The target is a DUF956 family protein from Lactococcus sp. NH2-7C.

Target sequence: MELTAAASALIGAAVSGKLELGDEGFVFHYGKQNGGSSLFFAWSEIDKLELSISFRGRLKKIFAVFVRGNVFRFTSDEVSPILKLMRERIGSSKMIRARNLFSPFVIFGK

Starting nanobody, numbered sequentially rather than by an antibody scheme: QVQLVESGGGLVQAGGSLRLSCAASGADLSTYIVTWFRQAPGKEREFVAAVFRSGGFATYLPSVKGRFTISRDNAKNTVYLQMSSLKPEDTAVYYCGGRSRGGYINLDDPDYWGQGTQVTVSS

Predicted complex (target, then binder):
């Protein structure tokens, strides 16, 4: 099952791009349309994924992917279908709920 | 030692087609993510397409999506880039690269790549 969605990532700075979720993992494509950069994240290499719930109980548009000691933070208006597919690929045990209201995600996700 | 050799380039009129090949020796390409790049004179190298180890997932530069298809033939240890509806802006040296390492992978930075094959699209 595949999904393509607009997303932004915090890679030093906030950058806009697209997530493409596939069989082996997902790709974040960012930068200029004709010469941008692409990062691939294998499902098998992901240690955990943190999702955020707002003070009012809503799923925030931000999540973090932890891979081999690195953390990559993303936002997307399509966060719900993205996290559903990621859970199917990496398993519910790796989906961790973050409850920190003052995390960098709150600032990045504004 | 791993060697990648691109072939299939040439001169073609706009609207035409070419099929590039990336053949490997010294490594089994089925264990690699294989990426095509291109570089035109005076420009930075540009990601074009990648095919993943399963062979069922591929990703493309938006400007070539729908016109280019990347595929692999593991029996021949070869990856192809089928290019259709070619435009003058597709003129470049095309390189293939391979990468197998890491928890996350920058597709723009392969471990190996070849010497390239020239594609020239005339108007």
């Amino acid at each position: 099952m595949e999904l393509t969605a607009a997303a932004s990532a915090l890679i030093g700075a906030a950058v806009s791009g697209k997530l493409e979720l596939g069989d082996e993992g997902f790709v974040f494509h960012y930068g200029k349309q004709n010469g941008g950069s692409s990062l691939f994240f294998a499902w098998s290499e992901i240690d955990k994924l943190e999702l955020s719930i707002s003070f009012r109980g809503r799923l925030k548009k931000i999540f973090a992917v932890f891979v081999r000691g690195n953390v990559f933070r993303f936002t997307s208006d399509e966060v719900s279908p993205i996290l559903k597919l990621m859970r199917e690929r990496i398993g519910s045990s790796k989906m961790i709920r973050a409850r920190n209201l003052f995390s960098p995600f709150v600032i990045f996700g504004k | 030692q791993v060697q990648l050799v691109e072939s299939g380039g040439g001169l073609v009129q706009a609207g035409g087609s070419l099929r590039l090949s990336c053949a490997a020796s010294g490594a089994d390409l089925s264990t690699y993510i294989v990426t095509w790049f291109r570089q035109a004179p005076g420009k930075e190298r540009e990601f074009v397409a990648a095919v993943f180890r399963s062979g069922g997932f591929a990703t493309y530069l938006p400007s070539v999506k729908g016109r280019f298809t990347i595929s692999r033939d593991n029996a021949k240890n070869t990856v192809y880039l089928q290019m259709s509806s070619l435009k003058p802006e597709d003129t470049a040296v095309y390189y293939c690269g391979g990468r197998s390492r890491g928890g996350y992978i920058n597709l723009d930075d392969p471990d190996y790549w070849g010497q390239g094959t020239q594609v020239t699209v005339s108007s």

All structures and changes in binding described here are computed predictions, not measurements.

## Trial 1: Positions 105 and 107

Problem: Assume Ile105→Pro and Leu107→Phe are introduced into the binder's CDR3. Is binding predicted to drop?

Solution: Yes, sharply, so the starting design remains the incumbent. The original residues pair backbone to backbone with a target strand, Ile105 with its Phe40 and Leu107 with its Ser38, and both pack against that Phe40. The variant has no reliable pose. Proline lacks an amide hydrogen and could disrupt the pairing, though the bulkier phenylalanine may also contribute.

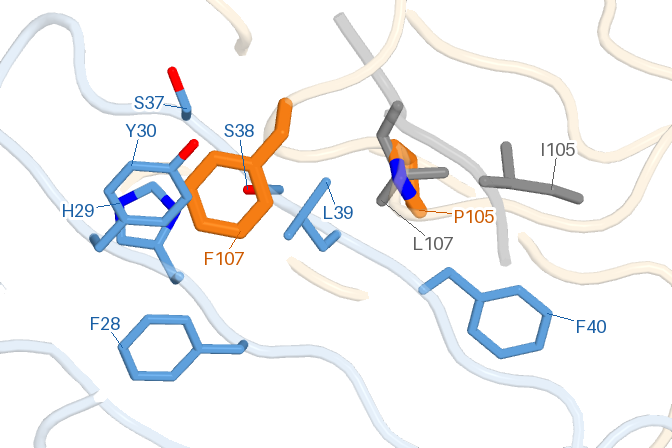
Ile105→Pro and Leu107→Phe, overlaid on the earlier pose near target Ser38 and Phe40, with old side chains gray, new ones orange and target residues blue. Throughout, dashed lines are the polar contacts of just the one model drawn; the text follows the consensus of the predictions, so the two can differ.

## Trial 2: Position 105

Problem: How does Ile105→Val in CDR3 compare with the incumbent?

Solution: It probably matches the incumbent, which stays. Valine keeps both the backbone hydrogen bond and the packing with target Phe40, while binder Glu46 stops packing on target Gly35. A slightly smaller, similarly branched hydrophobic side chain seems sufficient here.

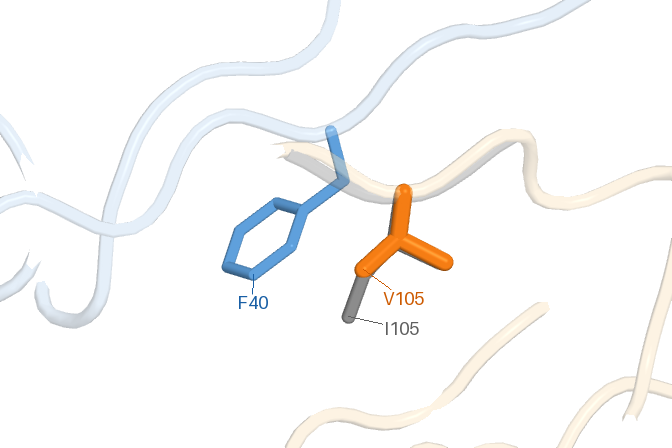
Ile105→Val beside target Phe40.

## Trial 3: Positions 59 and 105

Problem: Can Thr59→Tyr in CDR2 with Ile105→Arg in CDR3 be regarded as beneficial?

Solution: No, the pair is predicted to be detrimental and is discarded. Binder Thr59 hydrogen-bonds to target Glu20, and binder Ile105 rests on target Phe40. The variant cannot be placed confidently. Tyrosine may be too long to preserve that bond, or charged arginine may suit the hydrophobic contact poorly.

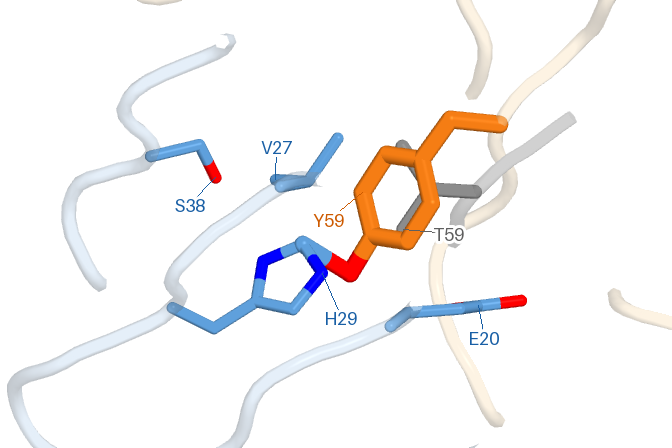
Thr59→Tyr near target Glu20, Val27 and His29.

## Trial 4: Positions 33 and 105

Problem: What is the expected outcome of Ile33→Arg in CDR1 with Ile105→Leu in CDR3?

Solution: Probably diminished binding, so the incumbent stands. Both isoleucines pack against target Phe40, and no dependable pose emerges without them. Putting a charge into this hydrophobic cluster is a plausible cause, but leucine's different branching cannot be ruled out.

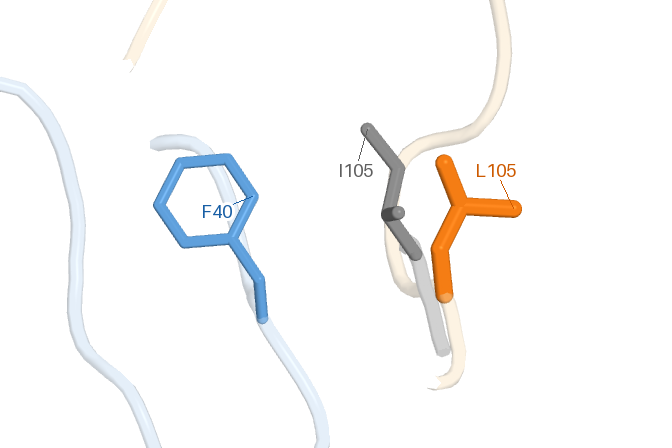
Ile105→Leu beside target Phe40.

## Trial 5: Positions 103 and 107

Problem: Do Gly103→Arg and Leu107→Asn, both in CDR3, damage binding?

Solution: They are predicted to, and neither is kept. Binder Gly103 only grazes the target around Phe41, Glu45 and Arg68, while binder Leu107 packs on target Ser38 and Phe40. The variant's placement is uncertain. Arginine might crowd a spot that accommodates glycine, and asparagine gives up hydrophobic surface.

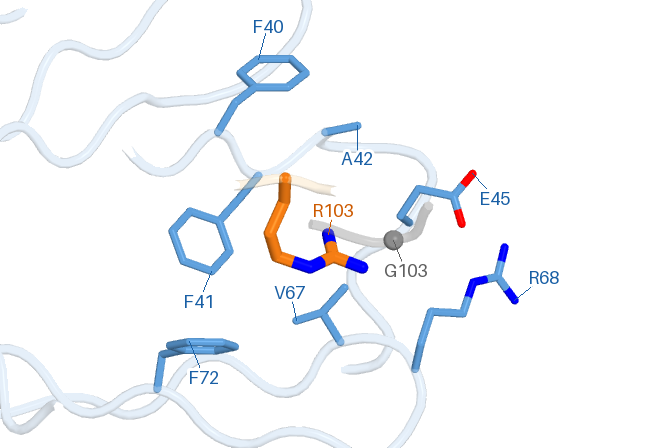
Gly103→Arg, overlaid on the earlier pose near target Phe41, Glu45 and Arg68.

## Trial 6: Positions 102 and 103

Problem: Suppose CDR3 receives Gly102→Asp and Gly103→Glu. Is binding predicted to drop?

Solution: Yes, and the incumbent stays. Both glycines lie just within reach of target Glu45, so the new carboxylates could be repelled by it. Losing glycine's flexibility might also strain the loop. With no trustworthy pose, both explanations remain tentative.

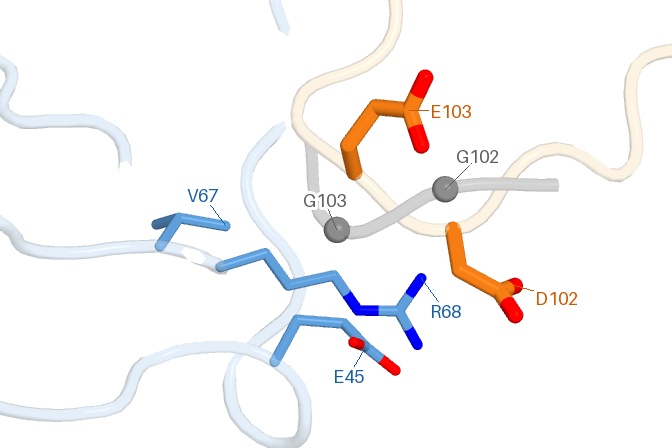
Gly102→Asp and Gly103→Glu near target Glu45, Val67 and Arg68.

## Trial 7: Positions 59 and 104

Problem: How does Thr59→Arg in CDR2 with Tyr104→Ile in CDR3 compare with the incumbent?

Solution: It probably underperforms and is set aside. Binder Tyr104 lies against target Phe41, Val67, Asn70 and Phe72, a largely hydrophobic patch that isoleucine may cover less well. Arginine at 59 could in principle pair with target Glu20, threonine's partner, but the model finds no convincing pose to show this.

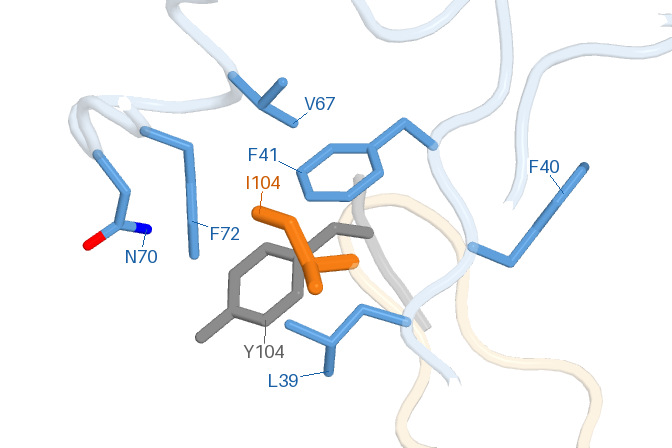
Tyr104→Ile near target Phe41, Val67, Asn70 and Phe72.

## Trial 8: Position 54

Problem: Can Ser54→Gly in CDR2 be regarded as beneficial?

Solution: No, it is predicted to be inconsequential, and serine stays. This position hydrogen-bonds to target Glu24 through its backbone, which glycine does too, so the hydroxyl appears dispensable. A salt bridge appears between binder Lys65 and target Glu20 without evident benefit.

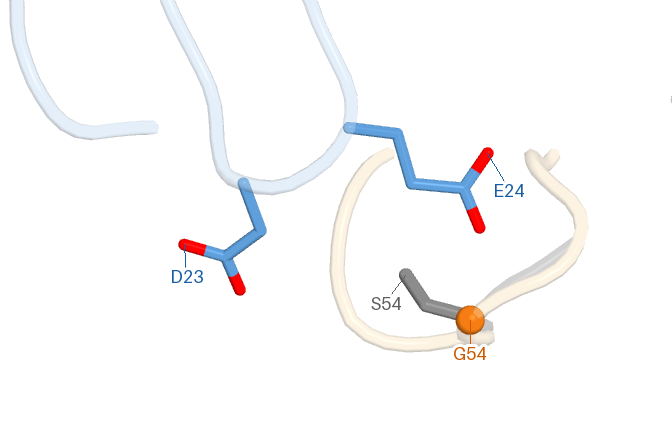
Ser54→Gly beside target Asp23 and Glu24.

## Trial 9: Position 57

Problem: What is the expected outcome of Phe57→Gln in CDR2?

Solution: Probably much improved binding, and this variant becomes the incumbent. Phenylalanine packs on target Glu20, Gly22 and Val27. Glutamine keeps the Gly22 contact and hydrogen-bonds to the backbone of target Asp23, Glu24 and Gly25. Its amide can both donate and accept hydrogen bonds, which likely suits this turn's exposed backbone better than a nonpolar ring does.

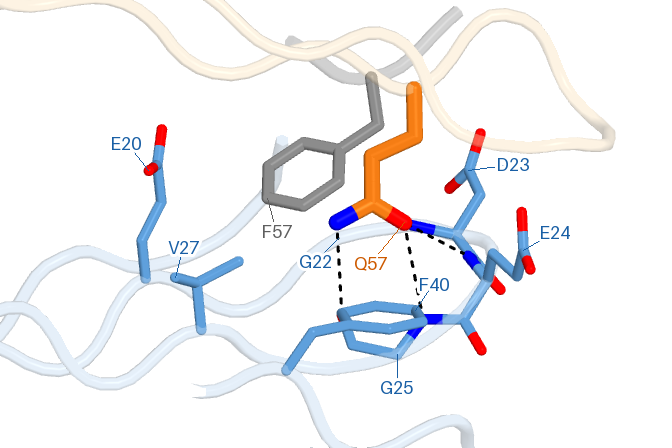
Phe57→Gln at the target turn from Gly22 to Gly25.

## Trial 10: Positions 53 and 101

Problem: Do Arg53→Tyr in CDR2 and Arg101→Met in CDR3 damage binding?

Solution: No, predicted binding is stable, and the incumbent is retained. Tyrosine loses arginine's salt bridge to target Glu24 but keeps the backbone hydrogen bond. Methionine packs on target Glu45, whereas binder Arg101 has no steady contact. The changes may offset each other, or both may matter little.

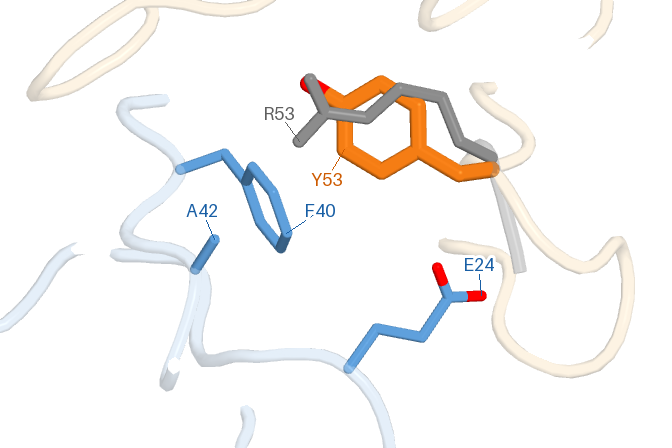
Arg53→Tyr near target Glu24 and Phe40.

## Trial 11: Positions 102 and 108

Problem: Assume Gly102→Arg and Asp108→Asn are introduced into CDR3. Is binding predicted to drop?

Solution: No, it is predicted to rise, and both mutations join the incumbent. Where glycine hardly reaches, binder Arg102 forms a salt bridge with target Glu45 and packs on target Arg68 despite their like charges. Binder Asn108 trades aspartate's hydrogen bond to target Ser37 for one to the target's Gly36 backbone, keeping the bond to its Ser38 backbone. Nearby, binder Gly103 gains a backbone bond to target Glu45, and binder Tyr104 loses touch with target Val67. Either mutation could account for the gain.

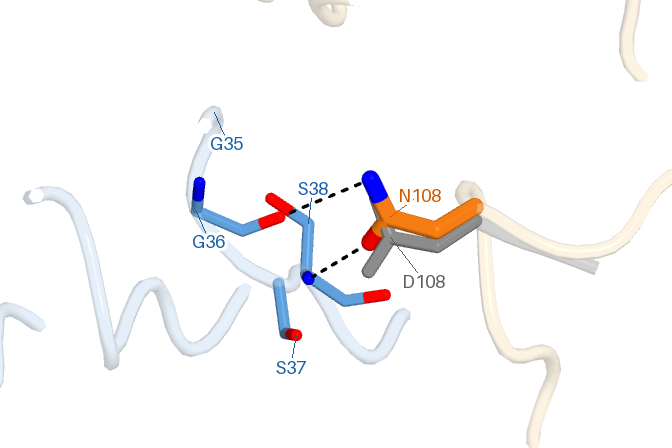
Asp108→Asn beside target Gly36, Ser37 and Ser38.

## Trial 12: Positions 33 and 108

Problem: How does Ile33→Leu in CDR1 with Asn108→Ser in CDR3 compare with the incumbent?

Solution: It probably underperforms by a wide margin and is dropped. Leucine still packs on target Phe40. Serine, however, merely brushes target Gly36, losing asparagine's packing on target Ser37 and its bonds to the target backbone at Gly36 and Ser38. Serine seems too short, although neither mutation is tested alone.

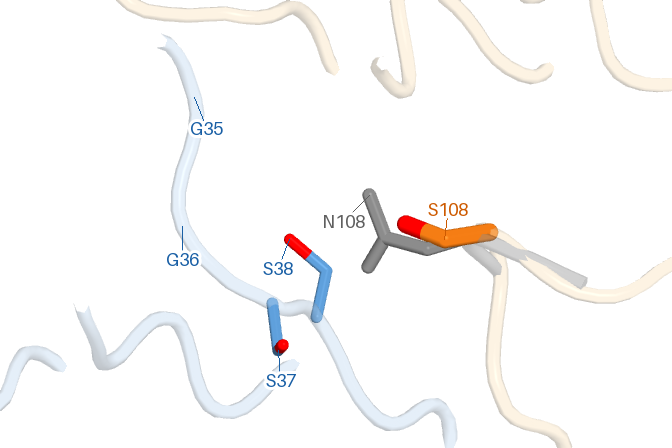
Asn108→Ser beside target Gly36, Ser37 and Ser38.

## Trial 13: Position 57

Problem: Can Gln57→Phe, restoring the original CDR2 residue, be regarded as beneficial now?

Solution: No, it is predicted to be highly detrimental, so glutamine stays. The ring packs on target Glu20, Gly22, Val27 and Phe40 but cannot hydrogen-bond to the target backbone from Asp23 to Gly25. Together with trial 9, this suggests that those polar bonds are worth more than broader packing.

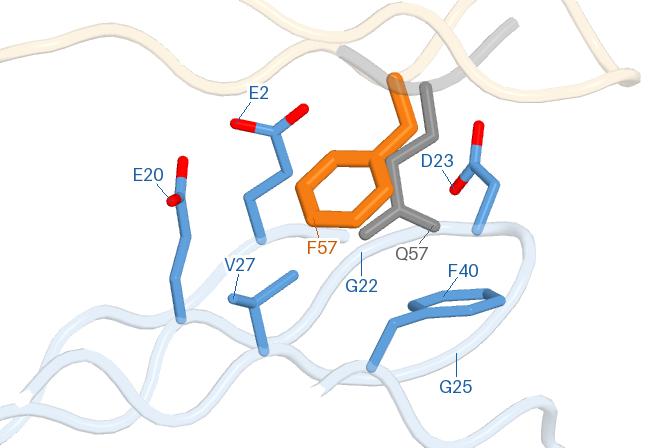
Gln57→Phe near target Glu20, Gly22, Val27 and Phe40.

## Trial 14: Positions 104 and 107

Problem: What is the expected outcome of Tyr104→Gly with Leu107→Ile in CDR3?

Solution: Probably greatly diminished binding, and neither is adopted. Glycine gains a backbone bond to target Phe40 but abandons tyrosine's packing on target Phe41, Asn70 and Phe72. Isoleucine still pairs with target Ser38, yet neither it nor binder Ile105 now packs on target Phe40. In CDR2, Arg53 loses its salt bridge and Gln57 its bond to target Asp23. Lost hydrophobic contact at both mutated positions plausibly contributes.

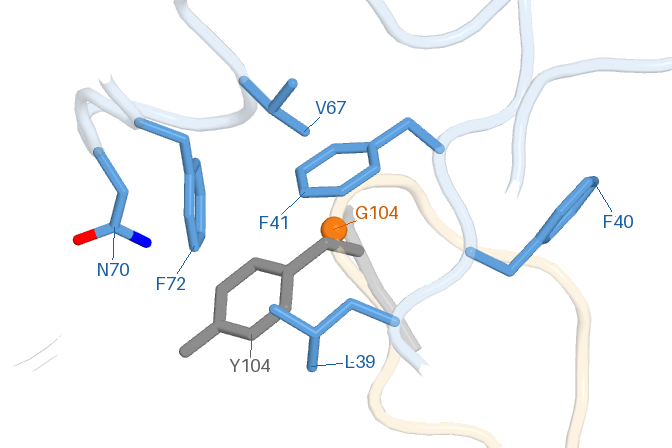
Tyr104→Gly near target Phe40, Phe41, Asn70 and Phe72.

## Trial 15: Positions 54 and 56

Problem: Do Ser54→Arg and Gly56→Ser, both in CDR2, damage binding?

Solution: No, predicted binding improves, making this the incumbent. Binder Arg54 gives up serine's side-chain bond to target Glu24 but keeps the backbone one, and adds a salt bridge and hydrogen bond to target Asp23. Binder Ser56 hydrogen-bonds to both acidic residues, where glycine has no steady contact. Elsewhere, binder Gly55 bonds to target Glu24 and framework Glu44 pairs with target Lys32, while binder Arg53 loses its salt bridge. A positive charge and a hydroxyl both seem suited to this acidic turn, but their shares cannot be separated.

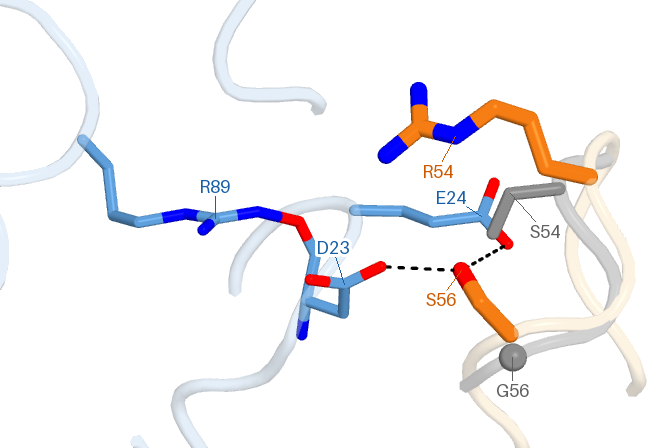
Ser54→Arg and Gly56→Ser beside target Asp23 and Glu24.

## Trial 16: Position 107

Problem: Suppose CDR3 receives Leu107→Asn alone. Is binding predicted to drop?

Solution: Yes, so leucine stays. Asparagine keeps the backbone pairing with target Ser38 and adds a side-chain bond there, but loses contact with target Phe40. Binder Phe47 and Ala50 now touch that ring, while binder Arg54, Gly103 and Asn108 each lose hydrogen bonding. The new contacts apparently cannot replace leucine's hydrophobic fit, which may also partly explain trial 5.

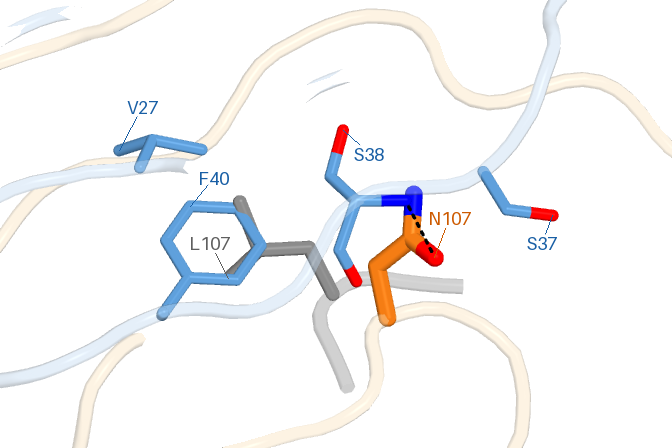
Leu107→Asn near target Ser37, Ser38 and Phe40.

## Trial 17: Position 106

Problem: How does Asn106→Asp in CDR3 compare with the incumbent?

Solution: It probably matches the incumbent and is not carried forward. The similarly shaped side chains both pack on target Leu39, suggesting that charge matters little here. The salt bridge between binder Glu44 and target Lys32 disappears at no apparent cost.

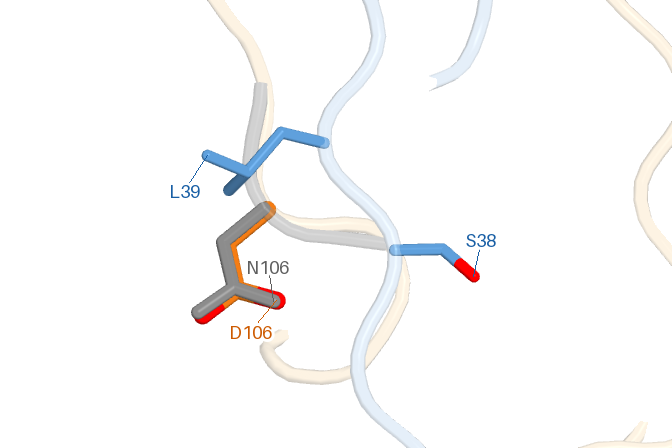
Asn106→Asp beside target Ser38 and Leu39.

## Trial 18: Positions 52 and 57

Problem: Can Phe52→His with Gln57→His in CDR2 be regarded as beneficial?

Solution: No, the pair is predicted to be very detrimental and is rejected. Binder Phe52 packs on target Glu24, Val27 and Phe40, while binder Gln57 bonds to the neighboring turn. The variant yields no credible pose. Histidine may be too polar at 52, or too rigid to reproduce glutamine's bonds at 57.

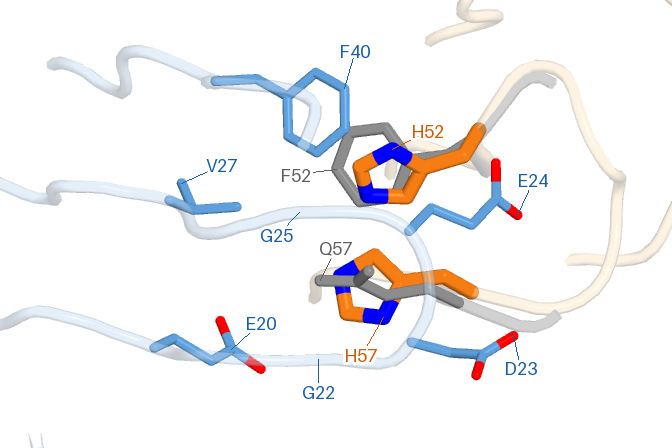
Phe52→His and Gln57→His, overlaid on the earlier pose near target Asp23, Glu24, Val27 and Phe40.

## What the target favors

The best design comes from trial 15 and carries Ser54→Arg, Gly56→Ser, Phe57→Gln, Gly102→Arg and Asp108→Asn. It has a confidently modelled interface and is predicted to bind far better than the starting nanobody.

Final sequence: QVQLVESGGGLVQAGGSLRLSCAASGADLSTYIVTWFRQAPGKEREFVAAVFRRGSQATYLPSVKGRFTISRDNAKNTVYLQMSSLKPEDTAVYYCGGRSRRGYINLNDPDYWGQGTQVTVSS

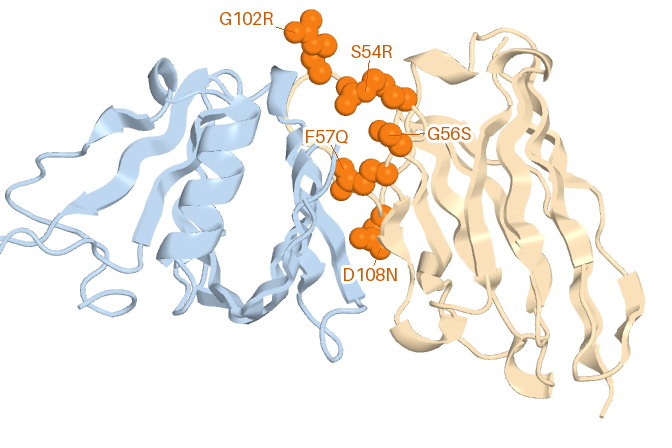
The final complex, with the target pale blue, the binder pale orange and side chains that differ from the start as orange spheres.

At the target's acidic turn around Asp23 and Glu24, the predictions favor polar CDR2 side chains. Glutamine at binder position 57 has the clearest support, with Arg54 and Ser56 favored as a pair.

Along the target strand from Ser38 to Phe40, they favor backbone pairing backed by hydrophobic side chains: isoleucine or valine at binder position 105 and leucine at 107. Binder Ile33 and Phe52 also surround target Phe40, and binder Tyr104 covers target Phe41 and Phe72. On either side, binder Arg102 and Asn108 are favored together, supplying a positive charge for target Glu45 and an amide for the target backbone at Gly36 and Ser38.

The predictions argue against phenylalanine at binder position 57 and asparagine at 107. Evidence from paired mutations also cautions, less firmly, against proline in the paired strand, charges beside target Phe40, acidic residues near target Glu45, replacing binder Thr59 or Gly103 with something bulky, and shrinking binder Tyr104 or Asn108.